User: How can an antibody grip a site where greasy aromatic rings sit among charged lysines and glutamates? The target is a bacterial DUF5655 domain-containing protein.

Target: MNNPNVDEFLSSLKTFLKNYLTQYKIDFLIKTPKSLKANIHLNEKFFIAVRYNARNGRMDFSLIQDNKRIFGYDNLKEWHYHPYKNPSEHISCDKPSTDKILYEIKKVFEAAK

Starting Fv: VH: QVQLQESGPGLVKPSETLSLTCTVSGFSVRGYPLHWVRQAPGKGLEWLGVILPSGITVYNTPFTSRLTISVDTSKNQFSLKLSSVTAADTAVYYCAREDIGYFDHWGQGTLVTVSS VL: EIVLTQSPDFQSVTPKEKVTITCRASQSVIKLLHWYQQKPDQSPKLLIKHVSTLHSGIPSRFSGSGSGTDFTLTINSLEAEDAATYYCQQGYGNEFTFGQGTKLEIK

Here is the predicted structure of the unmutated complex.
Amino acid sequence: MNNPNVDEFLSSLKTFLKNYLTQYKIDFLIKTPKSLKANIHLNEKFFIAVRYNARNGRMDFSLIQDNKRIFGYDNLKEWHYHPYKNPSEHISCDKPSTDKILYEIKKVFEAAK
Amino acid sequence: QVQLQESGPGLVKPSETLSLTCTVSGFSVRGYPLHWVRQAPGKGLEWLGVILPSGITVYNTPFTSRLTISVDTSKNQFSLKLSSVTAADTAVYYCAREDIGYFDHWGQGTLVTVSS
Amino acid sequence: EIVLTQSPDFQSVTPKEKVTITCRASQSVIKLLHWYQQKPDQSPKLLIKHVSTLHSGIPSRFSGSGSGTDFTLTINSLEAEDAATYYCQQGYGNEFTFGQGTKLEIK
């Protein structure tokens, strides 16, 4: 199964963002056919750092509060997440859908803001 | 195969703490939002609270002062403690796994009776 | 708190009839509205998720519709085994809620 290109990934991402968040602003740091680095600003203190590499399927979704990651999912080596109470911890998990990741980030954001 | 199973005492005295454990299998307790729901005899379903993979808990507002939900990753279990119980807390208690807003798996339920 | 109000509370029906149960939310839940069936002494069973998506293994006579605040569960050609209590549930708010339930009996 081939990794989606950045345009396909981004289209899907935008659809899920609309399902869970009422206001956001996407700042693109890198956007090529094969590589995405974007910050999705939820307000002045919170943003979602999204990193995607279509060549190898590497993904990182991190909720950042005041420049600190407070929650996130990534697949460096294997899929794992960084729990809110201890964000440096790596908890192994099955591959989550982007829909699930954004739903969970929305829940953490609402609890932390 | 995903399974959830409630366990704990079936009888609790008034003013004491109701304590239940849900043992899960087929998935990690840290991988999904995990909920407690109860049902008083002859009544409807009442949502109690959730513990998220992030470690955040959210409790139904009337229960915020009495309810604690926690996880034991080493045993693949999560638990409910409800303090200062009364007869109104008599119910079947369910643990349930959430997937994007809905409960895809439920335990069989355990009846807890609050009586002196 | 998002309140879900079901209608009717109770309905006695004949097999093969079409049954409609409604769920009204006190504020929009978008598409995070779900339906469960519960038989006596059993755990709730998921029927329909996200308004209209039939859960795996659920007969096609069950369907769901609606959006925002107004939702409907439909049973086309009721069968005797469908006698149960039906609940809607919203998963949009921080606190989840259930409707009060609709008890369905077969004549």

Expert: It has to cover the rings while leaving polar groups with partners or water. Every structure and outcome here is computed, not measured. Binder residues carry HC or LC, for heavy or light chain, and the rest are the target's. Numbering runs sequentially along each chain.

User: The first step is HC Gly101→Phe/LC Gly91→Leu. Both glycine backbones hydrogen-bond to Tyr103. Is that bad news for binding?

Expert: Yes, predicted binding suffers badly, and no reliable pose emerges. Bulky side chains may crowd Tyr103. The start remains the incumbent, the best design so far, on which the next step builds.

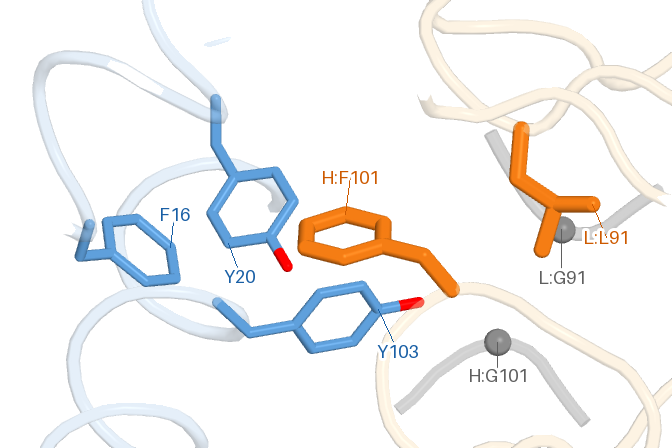
HC Gly101→Phe/LC Gly91→Leu near Tyr20 and Tyr103, with old side chains gray, new ones orange and target residues blue. Here and below, any dashes link polar atoms that lie close in one sampled model; a bond that most other predictions lack is treated as absent in the text.

User: What consequence does HC Gly31→Val have? The glycine backbone bonds to Lys100.

Expert: Essentially none for predicted binding, so the incumbent stays. Valine keeps that bond, which presumably needs no particular side chain.

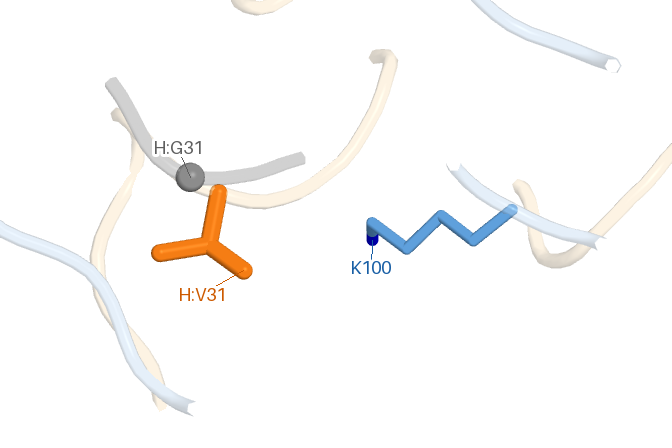
HC Gly31→Val beside Lys100.

User: Does HC Ser54→Asn/LC Leu32→Val destabilize the association? The serine touches Phe71 and bonds backbone to backbone with Tyr84; the leucine rests against Tyr20.

Expert: Yes, the modelled association is far less stable. Without a trustworthy pose, neither mutation can be singled out.

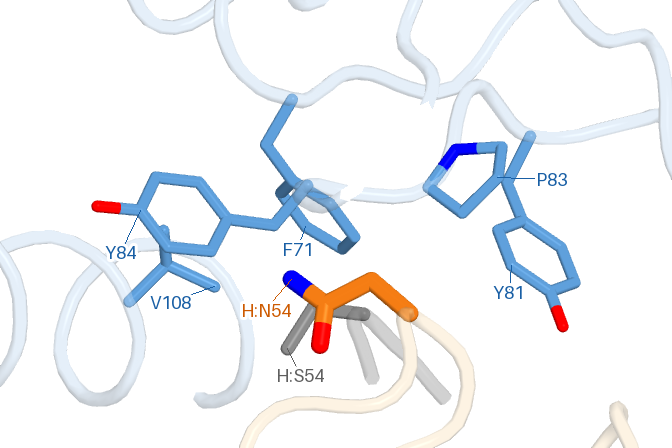
HC Ser54→Asn overlaid on the earlier pose, near Phe71 and Tyr84.

User: Would HC Arg30→Lys/HC Glu98→Phe make a weaker binder? The arginine hydrogen-bonds to Tyr81 and touches Ile91; the glutamate lies against Tyr103 and hydrogen-bonds to it.

Expert: Yes, a much weaker one in the prediction, with uncertain placement. Phenylalanine cannot replace glutamate's hydrogen bond, which may contribute.

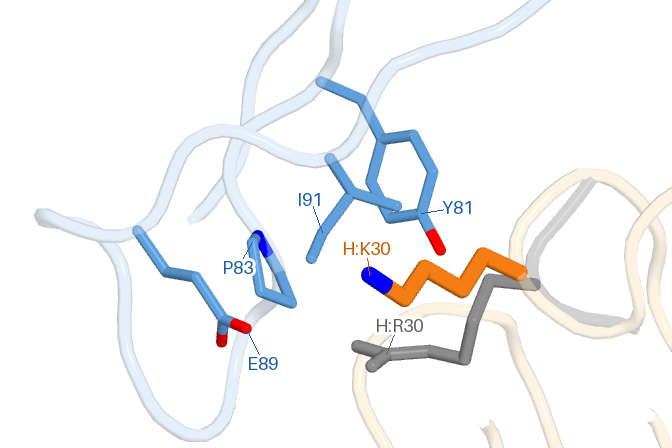
HC Arg30→Lys overlaid on the earlier pose, near Tyr81 and Ile91.

User: Is HC Ser54→Leu/HC Glu98→Tyr bad news? It replaces the serine at Phe71 and Tyr84 and the glutamate at Tyr103.

Expert: Yes, computed binding falls sharply, and the antibody finds no convincing position. Either site may resist a larger side chain.

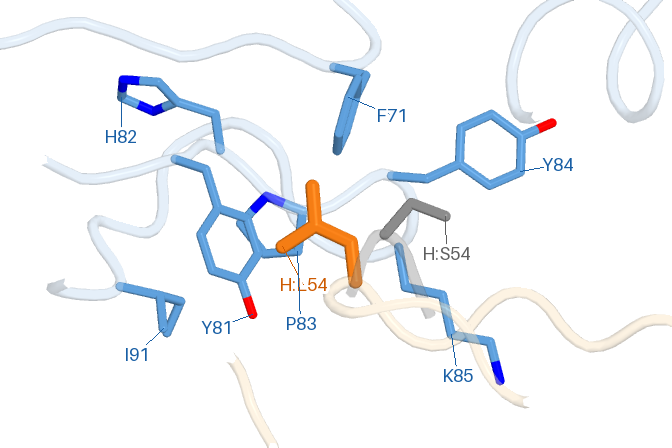
HC Ser54→Leu overlaid on the earlier pose, near Phe71 and Tyr84.

User: What follows from HC Pro53→Leu/LC Phe96→Leu? The proline contacts Tyr81 and Glu104, its backbone bonding to Tyr81. The phenylalanine only grazes Tyr103 and Lys107.

Expert: Predicted binding becomes stronger, and this is the new incumbent. HC Leu53 keeps proline's contacts and adds Phe71, LC Leu96 just brushes Lys107, and HC Ile56 leaves Val108. Covering Phe71 with a nonpolar side chain plausibly helps, though neither mutation is tested alone.

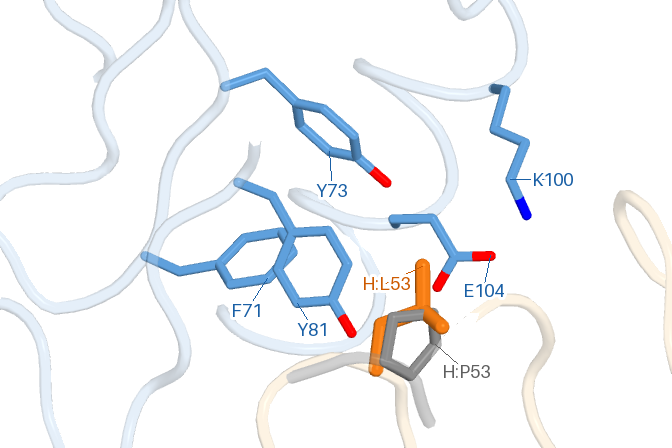
HC Pro53→Leu among Phe71, Tyr81 and Glu104.

User: Does HC Gly101→Ile, where the backbone bonds to Tyr103, make the association less stable?

Expert: Yes, far less stable in the model, with no dependable pose. Both bulky replacements tried here accompany large losses, suggesting little room beside Tyr103 or a loop shape that needs glycine.

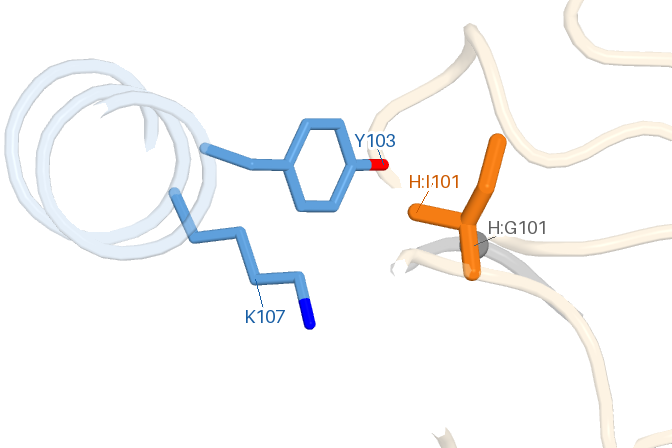
HC Gly101→Ile near Tyr103 and Lys107.

User: Might HC Leu52→Phe/LC Tyr92→Thr weaken the binder? The leucine leans on Lys107; the tyrosine leans on Lys106 and bonds to it through its backbone.

Expert: Yes, it is predicted to be weaker. Phenylalanine still meets Lys107, while threonine keeps the bond but loses the packing. HC Gly31 gains a bond to Lys100 and HC Ile56 regains Val108, but HC Pro33 and HC Leu53 leave Glu104, and HC Ser54 stops pressing against Tyr84. The lost packing probably outweighs the gains.

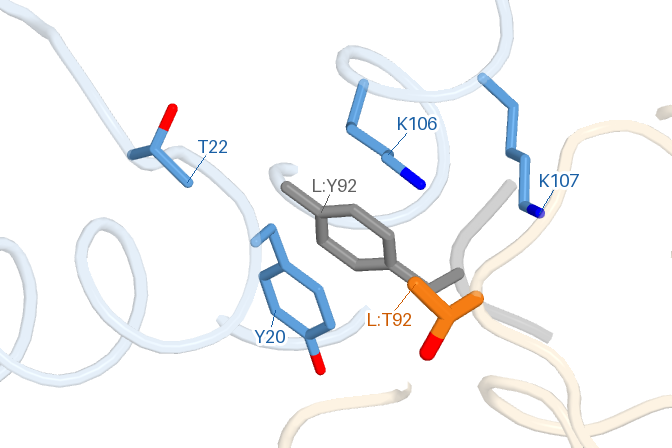
LC Tyr92→Thr near Tyr20 and Lys106.

User: Is HC Ile100→Trp bad for binding? The isoleucine touches Tyr20, Asp99, Lys100 and Tyr103.

Expert: No, the prediction is neutral, and the incumbent stays. Tryptophan keeps all but Tyr20, and HC Asp99 forms a salt bridge with target Lys100. Losses elsewhere, including HC Leu53's bond to Tyr81, may cancel that gain.

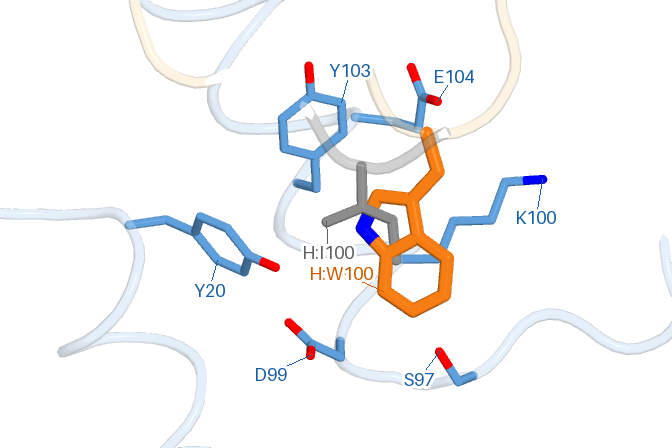
HC Ile100→Trp among target Tyr20, Asp99, Lys100 and Tyr103.

User: What does HC Ser54→Tyr do? The serine now nestles against Phe71 and Tyr84, with its backbone bond to Tyr84 intact.

Expert: Computed binding becomes weaker. Tyrosine adds contact with Pro83 and Val108 and bonds to the Val108 backbone, but the Tyr84 bond disappears. That backbone pairing seems worth more than extra surface.

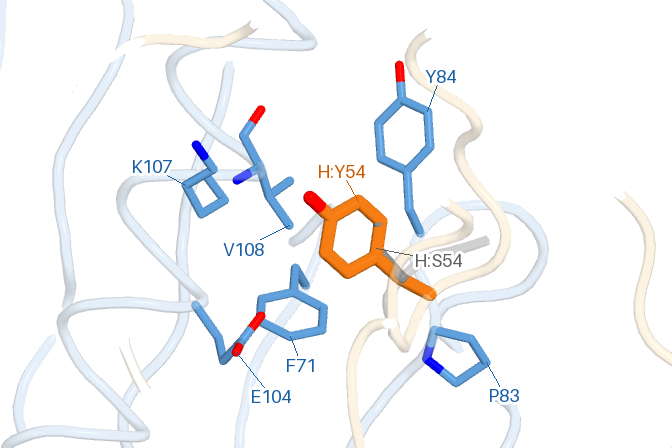
HC Ser54→Tyr among Phe71, Pro83, Tyr84 and Val108.

User: Does HC Leu52→Phe/LC Lys31→Gly loosen the association? The leucine contacts Lys107, and the lysine Asn19.

Expert: Yes, the predicted association is much less stable. Phenylalanine retains Lys107 and HC Ile56 regains Val108, but glycine makes no lasting contact. Losing Asn19 may matter, although this phenylalanine also appears in an earlier loss.

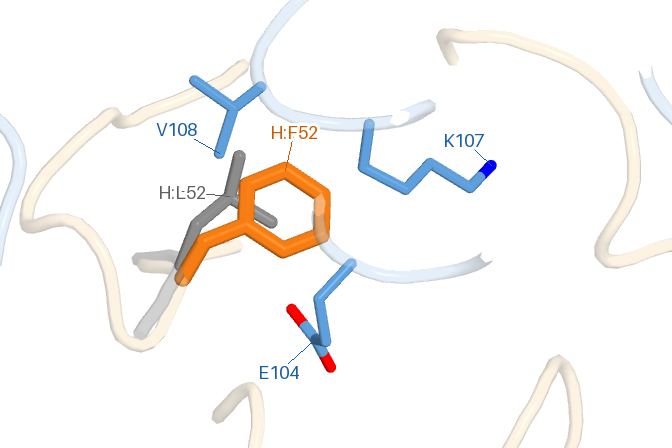
HC Leu52→Phe near Glu104, Lys107 and Val108.

User: Would HC Leu52→Asp/LC Leu96→Trp give a weaker binder? The HC leucine sits against Lys107, which the LC leucine scarcely reaches.

Expert: Yes, far weaker as modelled. The pose changes, with aspartate salt-bridging to Lys100 and tryptophan merely skimming Lys107. The new charge pair apparently cannot make up for the original fit.

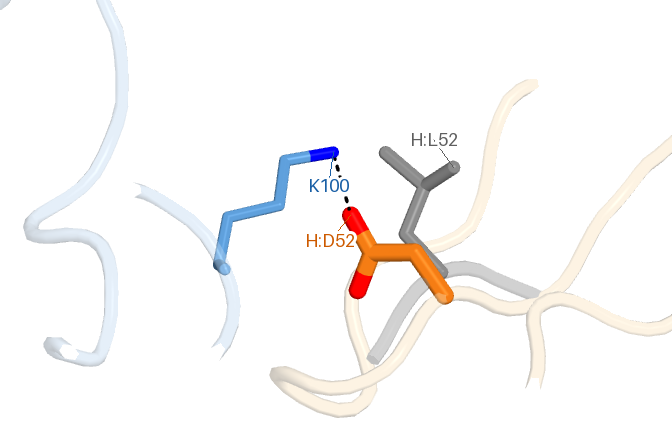
HC Leu52→Asp near Lys100, with the old binder overlaid on the new pose.

User: Is HC Arg30→Lys/HC Ser54→Asn bad news? The arginine touches Ile91, its backbone bonding to Tyr81; the serine holds Phe71 and Tyr84.

Expert: Yes, expected binding suffers. Lysine preserves arginine's contacts, whereas asparagine reaches Val108 but loses the Tyr84 backbone bond. Tyrosine does the same there, making that bond the likelier cause.

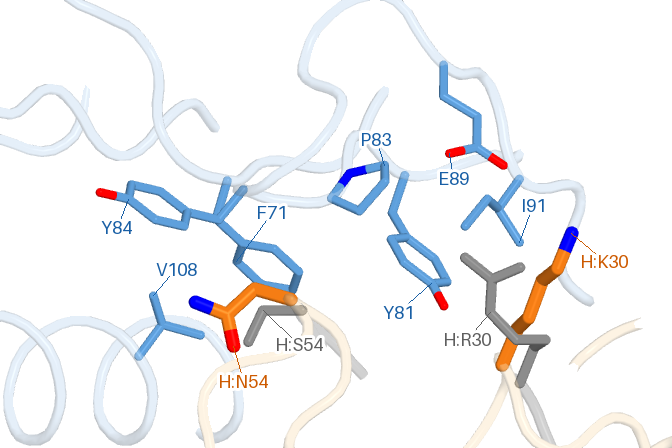
HC Arg30→Lys/HC Ser54→Asn near Tyr81, Tyr84, Ile91 and Val108.

User: What is the consequence of LC Gly93→Tyr? The glycine backbone bonds to Lys107.

Expert: Predicted binding strengthens, making this the incumbent. The tyrosine has no persistent target contact, so the effect looks indirect, perhaps through loop shape. LC Asn94 now bonds to the Lys107 backbone, and salt bridges join HC Glu98 to Lys107 and HC Asp99 to Lys100. Meanwhile, HC Glu98 and HC Gly101 let go of Tyr103.

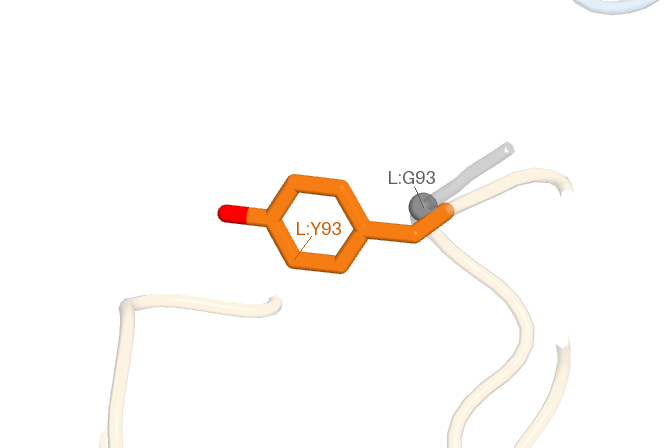
LC Gly93→Tyr, with no target residue close enough to draw.

User: Does HC Leu52→Lys/HC Ser54→Asp destabilize the complex? The leucine meets Lys107, and the serine Phe71 and Tyr84.

Expert: Yes, computed stability drops steeply, leaving no credible pose. A positive charge beside Lys107 and a negative one against aromatic rings could both be costly.

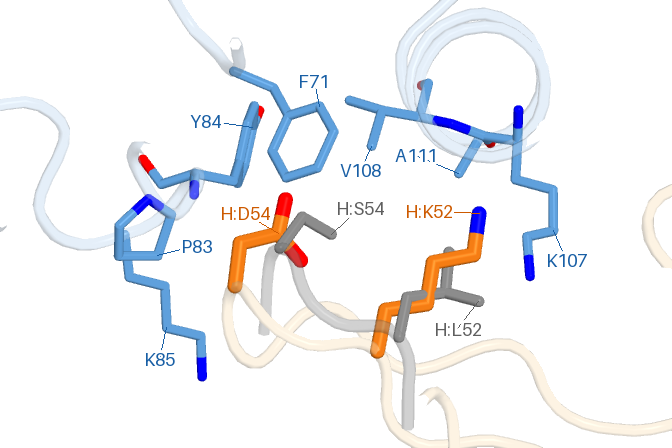
HC Leu52→Lys/HC Ser54→Asp overlaid on the earlier pose, near Phe71, Tyr84 and Lys107.

User: Does HC Arg30→Lys alone weaken the binder? The arginine now salt-bridges to Glu89, besides engaging Tyr81 and Ile91.

Expert: Not weaker, just about equivalent in the prediction, so the incumbent stays. Lysine keeps Tyr81 and Ile91 but loses Glu89, HC Leu53 leaves Phe71, and the HC Asp99 bridge opens. The contacts don't explain why this costs so little.

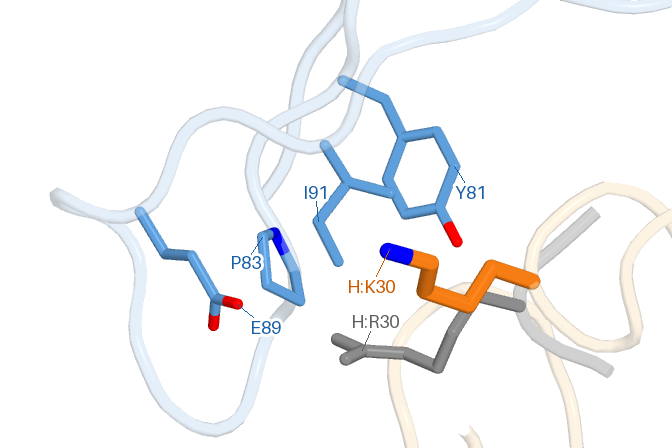
HC Arg30→Lys near Tyr81, Glu89 and Ile91.

User: Which design comes out best overall?

Expert: The one carrying HC Pro53→Leu/LC Gly93→Tyr/LC Phe96→Leu. It is predicted to bind far better than the start, with a confidently modelled interface.

Final Fv: VH: QVQLQESGPGLVKPSETLSLTCTVSGFSVRGYPLHWVRQAPGKGLEWLGVILLSGITVYNTPFTSRLTISVDTSKNQFSLKLSSVTAADTAVYYCAREDIGYFDHWGQGTLVTVSS VL: EIVLTQSPDFQSVTPKEKVTITCRASQSVIKLLHWYQQKPDQSPKLLIKHVSTLHSGIPSRFSGSGSGTDFTLTINSLEAEDAATYYCQQGYYNELTFGQGTKLEIK

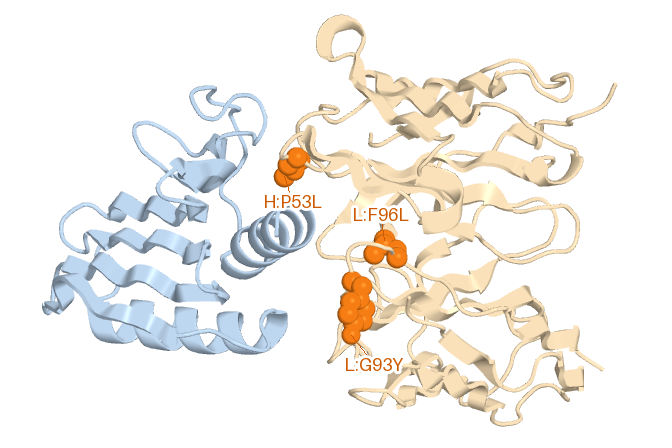
The final complex, with the target pale blue, the binder pale orange and side chains that differ from the start as orange spheres.

User: So what does this target want from a binder?

Expert: Around Phe71, Tyr81 and Tyr84, the predictions favor nonpolar HC Leu53 and HC Ile56, with small HC Ser54 preserving the backbone pairing. HC position 30 holds Tyr81 and Ile91 with either arginine or lysine.

Along the helices, they favor leucine at HC 52 against Lys107, hydrophobic HC Ile100 and LC Leu32 over Tyr20 and Tyr103, and LC Tyr92 against Lys106. Acidic HC Glu98 and HC Asp99 pair with the target's lysines, and LC Asn94 bonds to Lys107, an arrangement that accompanies LC Tyr93.

They disfavor bulk at HC 101 and larger residues at HC 54. On the evidence of paired mutations only, they also argue against charged or aromatic residues at HC 52, aromatics at HC 98, and replacing LC Gly91.